The target was a DUF4286 domain-containing protein.

Target sequence: MIIYNVTVKVENEIHDAWLQWMRSIHIPEVMATGCFEKNELAKVLVDDTDGQTYSIQYRCRERSLLEQYFEMHAPKLQEEHLTRYKDKFVAFRTLLELID

Starting minibinder sequence: DAIRKYTYDDGGGYDVTATIDESEDEPTLEIELKSKNFSARVILKKIPPEFVRENLPIIVMSIAVVIERIAEENGGNSSVKVEAEFFSASDLQ

Here is the predicted structure of the unmutated complex.
């Protein structure tokens, strides 16, 4: 089991609209690719006055499905996010695999 | 030399220690998380040192959220070892 984690810091001005769009549109589109088993959205508790930070966690059974996601789906879905909220967020991505 | 320690204890319920080791060809960040319900250890590979210096609190706490979720799924009150790989920047496509 692999966790694909996306950390997004959004500007306060667009936060409410971004959160609604993430929950109602973007995350469902990512799940509709069939590459992930489930997802979790969590607020990251950091002291930051100029933005709010969220973790979106997607669970994937094996690396081959994650590779399929990045090859076939990720460019379009990430461009939708970028185009919609250009210059209003920063993000980074981590891959986690439980070893024990 | 480039090992740094970061502790976060702002009523959030975590004791967080983060150590970056820049002495290797591939820098690593080690995160140890402790709360009343779990203890977890994470090793991040291939993380850019300059990204760490600029964004350490966000990196640590975003990983902590994921590990807390894993610990809850494993019945809490357990030690969890997680290996993570940093593989993309925010400007991916």
């Amino acid at each position: 089991m692999i966790i694909y984690n996306v950390t997004v810091k959004v500007e306060n001005e667009i936060h409410d609209a971004w959160l609604q769009w993430m929950r109602s549109i973007h995350i469902p589109e990512v799940m509709a690719t069939g590459c992930f088993e489930k997802n979790e959205l969590a607020k990251v508790l950091v002291d930051d006055t100029d933005g709010q930070t969220y973790s979106i966690q997607y669970r994937c059974r094996e690396r081959s499905l994650l590779e399929q996601y990045f090859e076939m789906h990720a460019p379009k879905l990430q461009e939708e996010h970028l185009t919609r909220y250009k210059d209003k967020f920063v993000a980074f991505r981590t891959l986690l695999e439980l070893i024990d | 030399d480039a090992i740094r320690k970061y502790t976060y204890d702002d009523g959030g319920g975590y004791d967080v220690t983060a150590t970056i080791d820049e002495s290797e060809d591939e820098p690593t960040l080690e995160i140890e998380l402790k709360s009343k319900n779990f203890s977890a250890r994470v090793i991040l590979k291939k993380i850019p040192p300059e990204f760490v210096r600029e964004n350490l609190p966000i990196i640590v706490m975003s990983i902590a959220v994921v590990i807390e979720r894993i610990a809850e799924e494993n019945g809490g009150n357990s030690s969890v070892k997680v290996e993570a790989e940093f593989f993309s920047a925010s400007d991916l496509q």

All structures and effects on binding described here were predicted by computation, and none was measured.

## Design 1: Phe87Tyr, Gln93Ile

The binder's Phe87, in strand 5, lay against target Phe70, Arg93 and Leu95, while its terminal Gln93 had no stable partner. Mutating both was predicted to be harmless, and the starting design remained the current lead. Tyr87 kept those contacts and added a backbone hydrogen bond to target Arg93, and Ile93 reached target Leu82 and Phe89, without evident benefit.

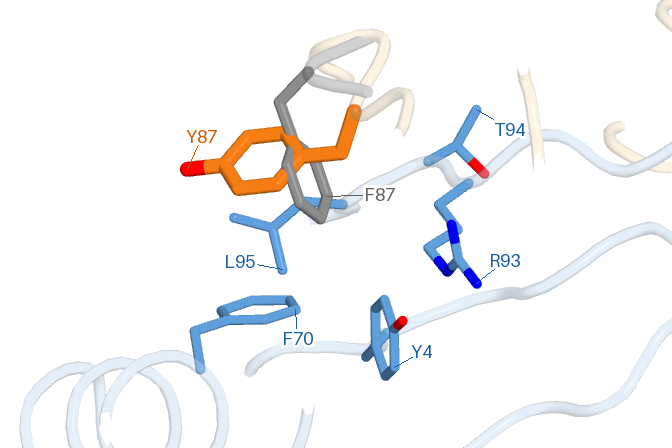
Phe87Tyr, with the old side chain gray, the new one orange, and target Tyr4, Phe70, Arg93, Thr94 and Leu95 blue. These views use one predicted model apiece and draw its polar contacts as dashes; the text goes by what most predictions agree on, which may be fewer bonds.

## Design 2: Ile59Phe, Glu73Arg, Leu92Ile

In the binder's helix, Ile59 touched target Phe92 and Glu73 formed salt bridges with target Lys38 and Arg59; its loop residue Leu92 met target Gln78 and Arg93. The result was a predicted loss. Phe59 kept its partner, but Ile92 disengaged and Arg73 faced target Arg59, probably replacing attraction with repulsion.

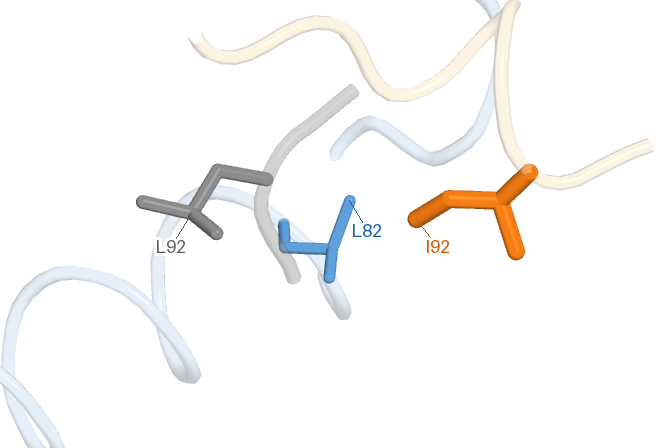
Leu92Ile and target Leu82, with the old binder superimposed on the new pose.

## Design 3: Leu44Lys, Val66Ile, Gln93Met

Binder Leu44, in strand 4, contacted target Thr94, and helical Val66 sat among target Ile3, Asn5, Gln57 and Leu96; binder Gln93 was free. This design was inferior by the score. Neither Lys44 nor Met93 engaged, Ile66 lost target Ile3, and the helix lost contact with target Val44, suggesting that added charge or bulk disturbed a close fit.

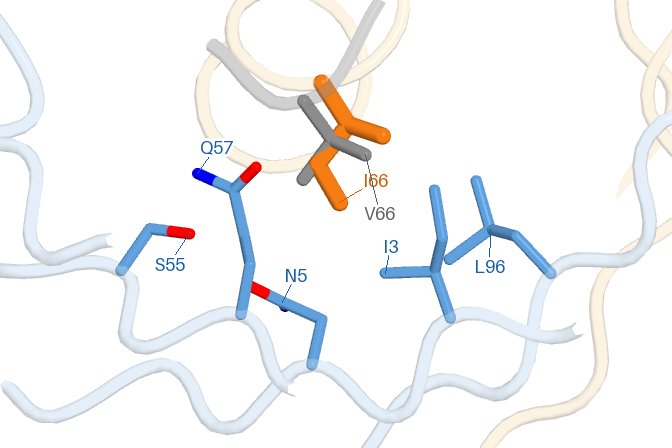
Val66Ile among target Ile3, Asn5, Gln57 and Leu96.

## Design 4: Glu83Lys, Ser88Asp

In binder strand 5, Glu83 paired with the backbone of target Glu97 and touched Ile99, while Ser88 grazed target Phe92 and Arg93. The mutations brought a large predicted gain, making this the current lead. Lys83 retained those contacts and added a salt bridge to target Glu97, whereas Asp88 found no lasting partner. Turning a like-charged pair into a complementary one was the likeliest cause, although neither mutation was tested alone.

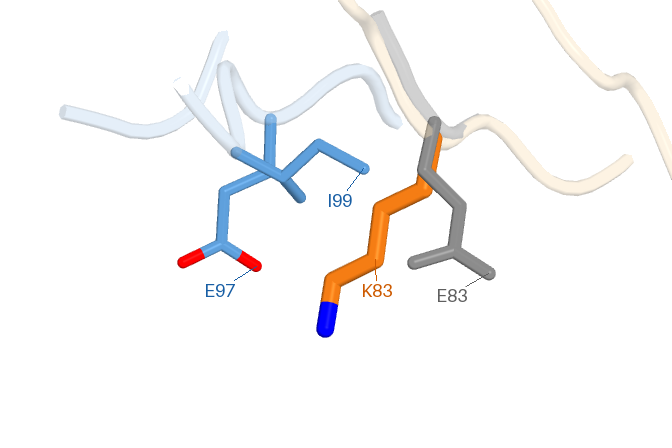
Glu83Lys beside target Glu97 and Ile99.

## Design 5: Val82Leu, Glu85Tyr

On the same strand, Val82 rested on target Leu96, and Glu85 shared a backbone hydrogen bond with target Leu95. The pair was predicted to be very harmful. Tyr85 preserved the bond, but Leu82 shifted to target Leu98, and binder Val66 also lost target Leu96. Poorer packing around that leucine may have contributed.

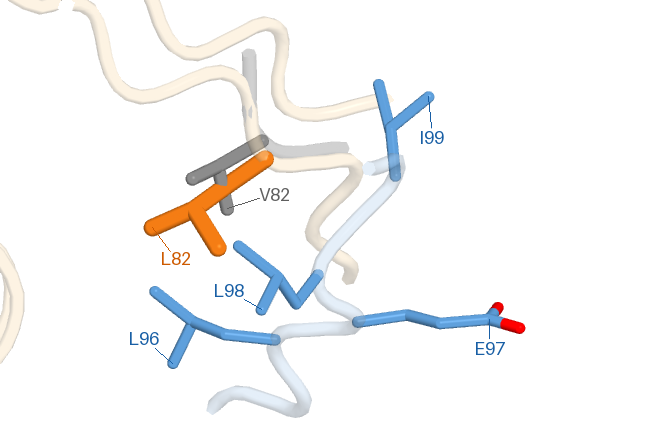
Val82Leu alongside target Leu96 through Ile99.

## Design 6: Gly75Asn, Val82Ile, Phe87Leu

Binder Gly75 lay in a loop without contacts, Val82 touched target Leu96, and Phe87 now covered target Tyr4, Phe70 and Arg93 through Leu95. The design was level by the score and was not retained. Asn75 stayed free, Ile82 spanned target Leu96 and Leu98, and Leu87 kept all of phenylalanine's partners, implying that an aromatic ring was dispensable there.

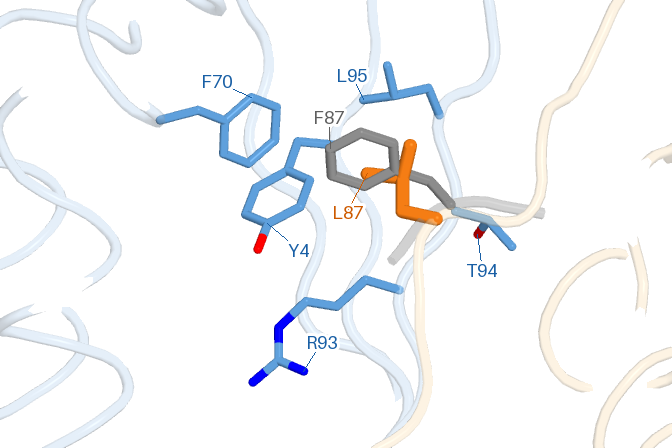
Phe87Leu with target Tyr4, Phe70, Arg93 and Leu95.

## Design 7: Ile58Tyr, Met61Trp, Gln93Met

The binder's helical Ile58 and Met61 both touched target Val46, the former also reaching target Phe92; binder Gln93 was unengaged. These mutations were predicted to be harmless, and the current lead stood. Tyr58 traded target Phe92 for Thr53 and a hydrogen bond to Lys9, Trp61 stayed on target Val46, and Met93 found target Val6. Contacts lost elsewhere may have offset these additions.

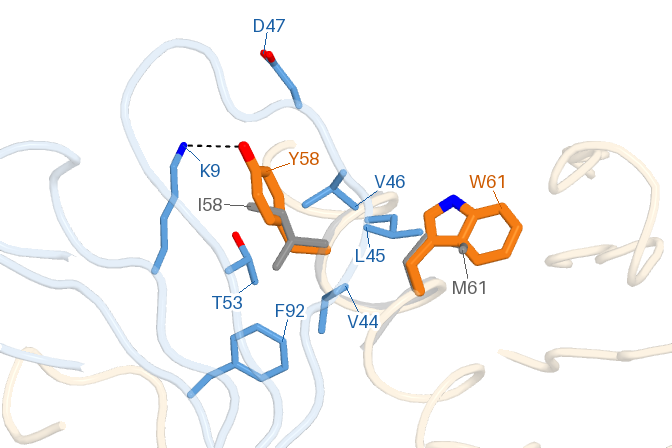
Ile58Tyr and Met61Trp near target Lys9, Val46, Thr53 and Phe92.

## Design 8: Val66Lys, Arg69Gln, Phe86Leu

Binder Val66 nestled against target Ile3, Asn5, Gln57 and Leu96, helical Arg69 formed a salt bridge with target Glu40, and Phe86 in strand 5 touched target Phe92 and Thr94. A large predicted loss followed. The binder could not be placed reliably, so its new contacts were unknown, but burying a charge at position 66 was a plausible cost.

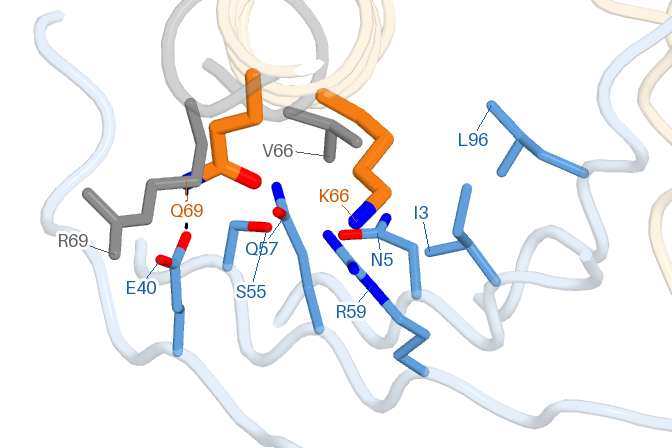
Val66Lys and Arg69Gln with target Ile3, Asn5, Glu40, Gln57 and Leu96.

## Design 9: Ile59Leu, Lys83Glu, Phe86Leu

Binder Ile59 and Phe86 shared target Phe92, with Phe86 also on target Thr94, while Lys83 paired with target Glu97. The combination was predicted to be harmful. Both leucines kept target Phe92, but Leu86 lost Thr94 and Glu83 lost the salt bridge, consistent with a preference for positive charge at binder position 83.

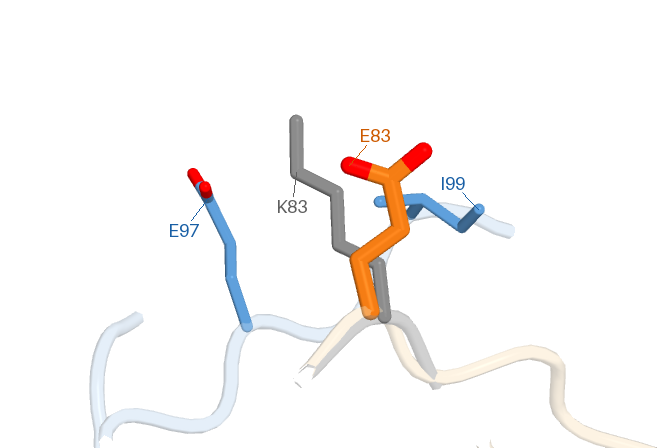
Lys83Glu beside target Glu97 and Ile99.

## Design 10: Ile59Val, Ser62Phe, Ile70Val

Along the binder's helix, Ile59 touched target Phe92, Ser62 hydrogen-bonded to target Thr7 beside Val44, and Ile70 met target Ile3. This design was far inferior by the score, and no trustworthy binding arrangement emerged. Phenylalanine may have been too large for the serine's space, although the two shortened side chains could also have mattered.

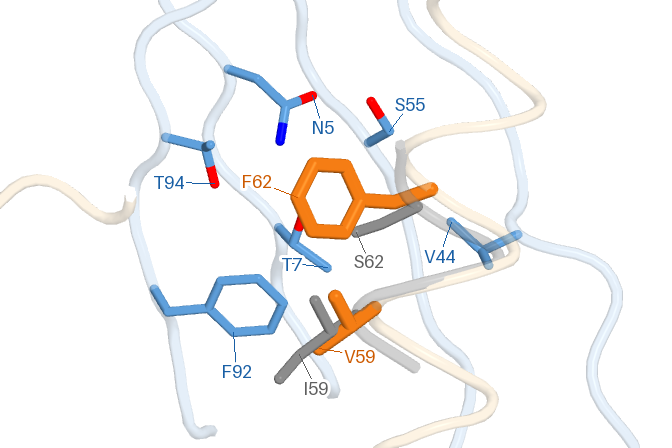
Ser62Phe and Ile59Val near target Thr7, Val44 and Phe92.

## Design 11: Val80Thr, Val82Ile, Lys83Ile

The binder's loop residue Val80 contacted target Leu98, Val82 contacted target Leu96, and Lys83 engaged target Glu97 and Ile99. The predicted loss was large. Thr80 disengaged and Ile83 could not form the salt bridge, while Ile82 touched both target leucines. Since Val82Ile had been tolerated in design 6, the other two mutations were the stronger suspects.

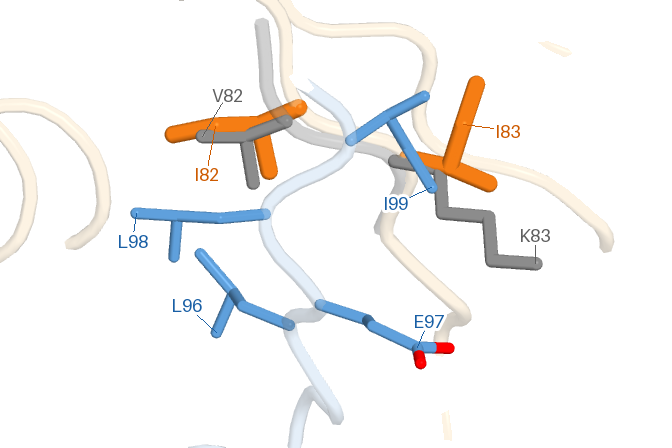
Lys83Ile and Val82Ile alongside target Leu96 through Ile99.

## Design 12: Val65Leu, Val82Ile, Phe87Leu

The binder's helical Val65 only brushed the target around Val44 and Gln57, while Val82 sat on target Leu96 and Phe87 on the patch around target Phe70. The design was superior by the score and became the current lead. All three positions kept their partners, and binder Ile58 moved from target Phe92 to Lys9 and Thr53. Comparison with design 6 pointed toward Leu65, or the absence of Asn75, but the local contacts did not explain the gain.

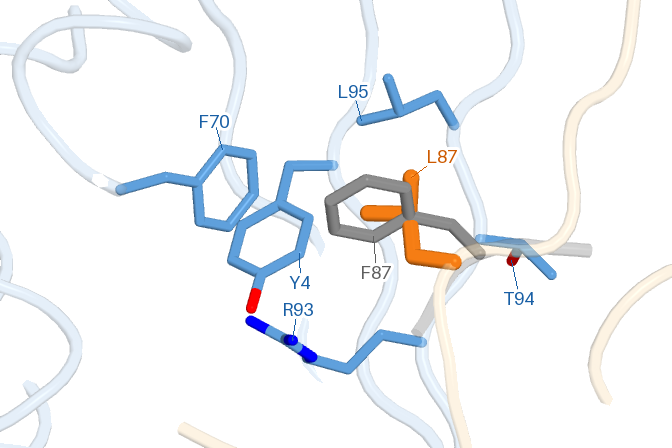
Phe87Leu against target Tyr4, Phe70 and Arg93 through Leu95.

## Design 13: Met61Ile, Leu92Trp

Binder Met61 lay on target Val46, and binder Leu92 by now had no stable contact. Replacing them was predicted to be harmful. Ile61 switched to target Val44, and Trp92 reached target Lys9 and Val90 through Phe92. Binder Phe51 and Ile58 lost contacts in that region, so the tryptophan may have displaced existing packing.

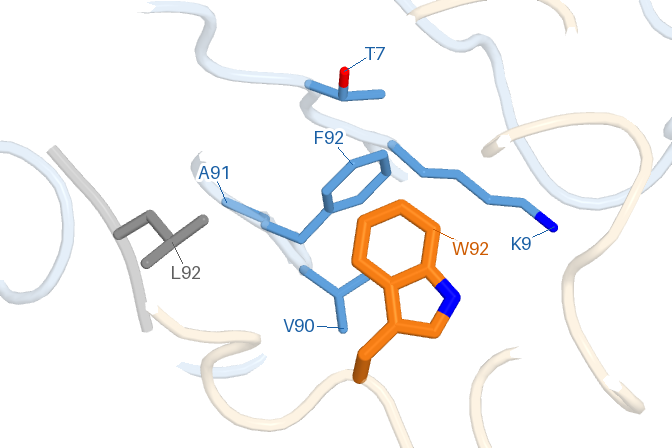
Leu92Trp near target Lys9, Val90, Ala91 and Phe92, with the old binder superimposed on the new pose.

## Design 14: Val80Leu, Ser90Val, Leu92Pro

Binder Val80 touched target Leu98, Ser90 in strand 5 bonded to the backbone of target Ala91, and Leu92 was unengaged. The mutations gave a predicted gain and were carried forward. Leu80 kept target Leu98, now joined by binder Asn74. The new valine retained the backbone bond and added target Phe89, while Pro92 met target Asp87 and Val90. Extra nonpolar packing, perhaps with a stiffer tail, offered a likely explanation.

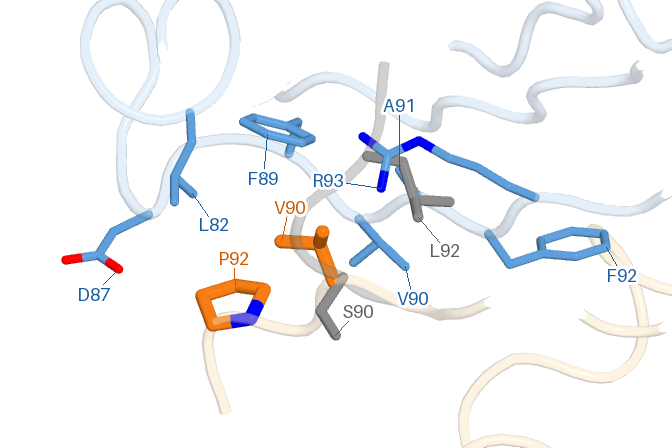
Ser90Val and Leu92Pro with target Asp87, Phe89, Val90 and Ala91.

## Design 15: Arg69Asn, Gly76Lys

Binder Arg69 held its salt bridge to target Glu40, whereas Gly76 lay free in a loop. The design was inferior by the score. Asn69 hydrogen-bonded to target Glu40 and Gln57, and Lys76 made no stable contact. Neutral hydrogen bonds apparently could not replace the charge pair.

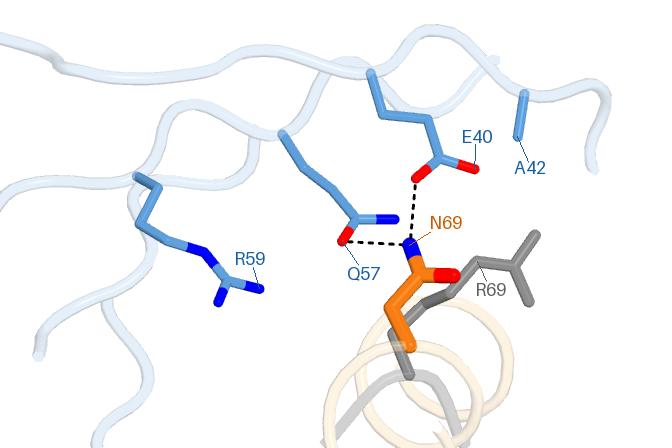
Arg69Asn near target Glu40, Ala42, Gln57 and Arg59.

## Design 16: Ile63Thr, Ile70Met

In the binder's helix, Ile63 touched target Phe92, Thr94 and Leu96, and Ile70 touched target Ile3 and Leu98. Together the mutations were predicted to be harmless, leaving the current lead unchanged. Thr63 merely skimmed target Leu96, while Met70 spread over target Met1, Ile3, Leu96 and Glu97, possibly compensating.

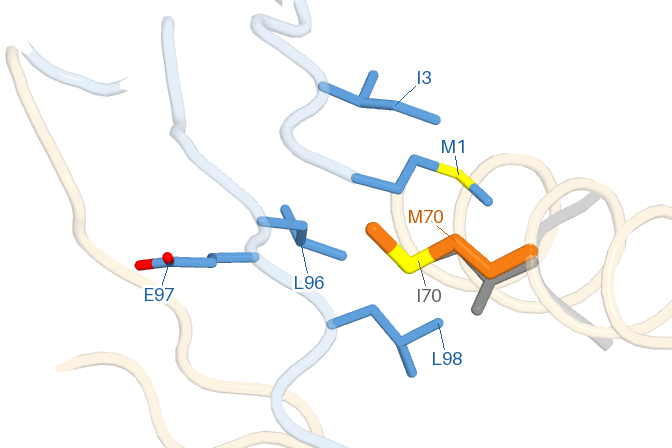
Ile70Met among target Met1, Ile3 and Leu96 through Leu98.

## What the predictions favored

Design 14 was the best overall, far superior to the start by the score and with a confidently predicted interface. It carried Val65Leu, Val80Leu, Val82Ile, Glu83Lys, Phe87Leu, Ser88Asp, Ser90Val and Leu92Pro.

Final minibinder sequence: DAIRKYTYDDGGGYDVTATIDESEDEPTLEIELKSKNFSARVILKKIPPEFVRENLPIIVMSIALVIERIAEENGGNSSLKIKAEFLDAVDPQ

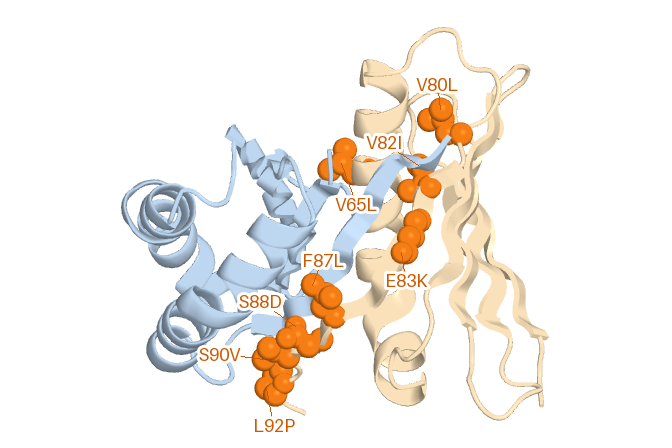
The final complex, with the target pale blue, the binder pale orange and the mutated side chains as orange spheres.

The predictions favored a binder strand paired, backbone to backbone, with target Ala91 through Ile99, supported by nonpolar side chains at binder positions 80, 82, 87 and 90 and proline at 92. On the helix, they favored hydrophobic residues at 58, 59, 61, 65 and 70, with compact Ser62 and Val66 at the center. The preferred charges complemented the target's: binder Arg69 opposite Glu40, Glu73 opposite Arg59, and Lys83 near Glu97, although that last salt bridge was absent from the final model.

Because mutations were always combined, the cautions remained inferences. The predictions argued against removing those charges, placing bulk or charge at the helix center, and using leucine at binder position 82 or 86 or tryptophan at 92.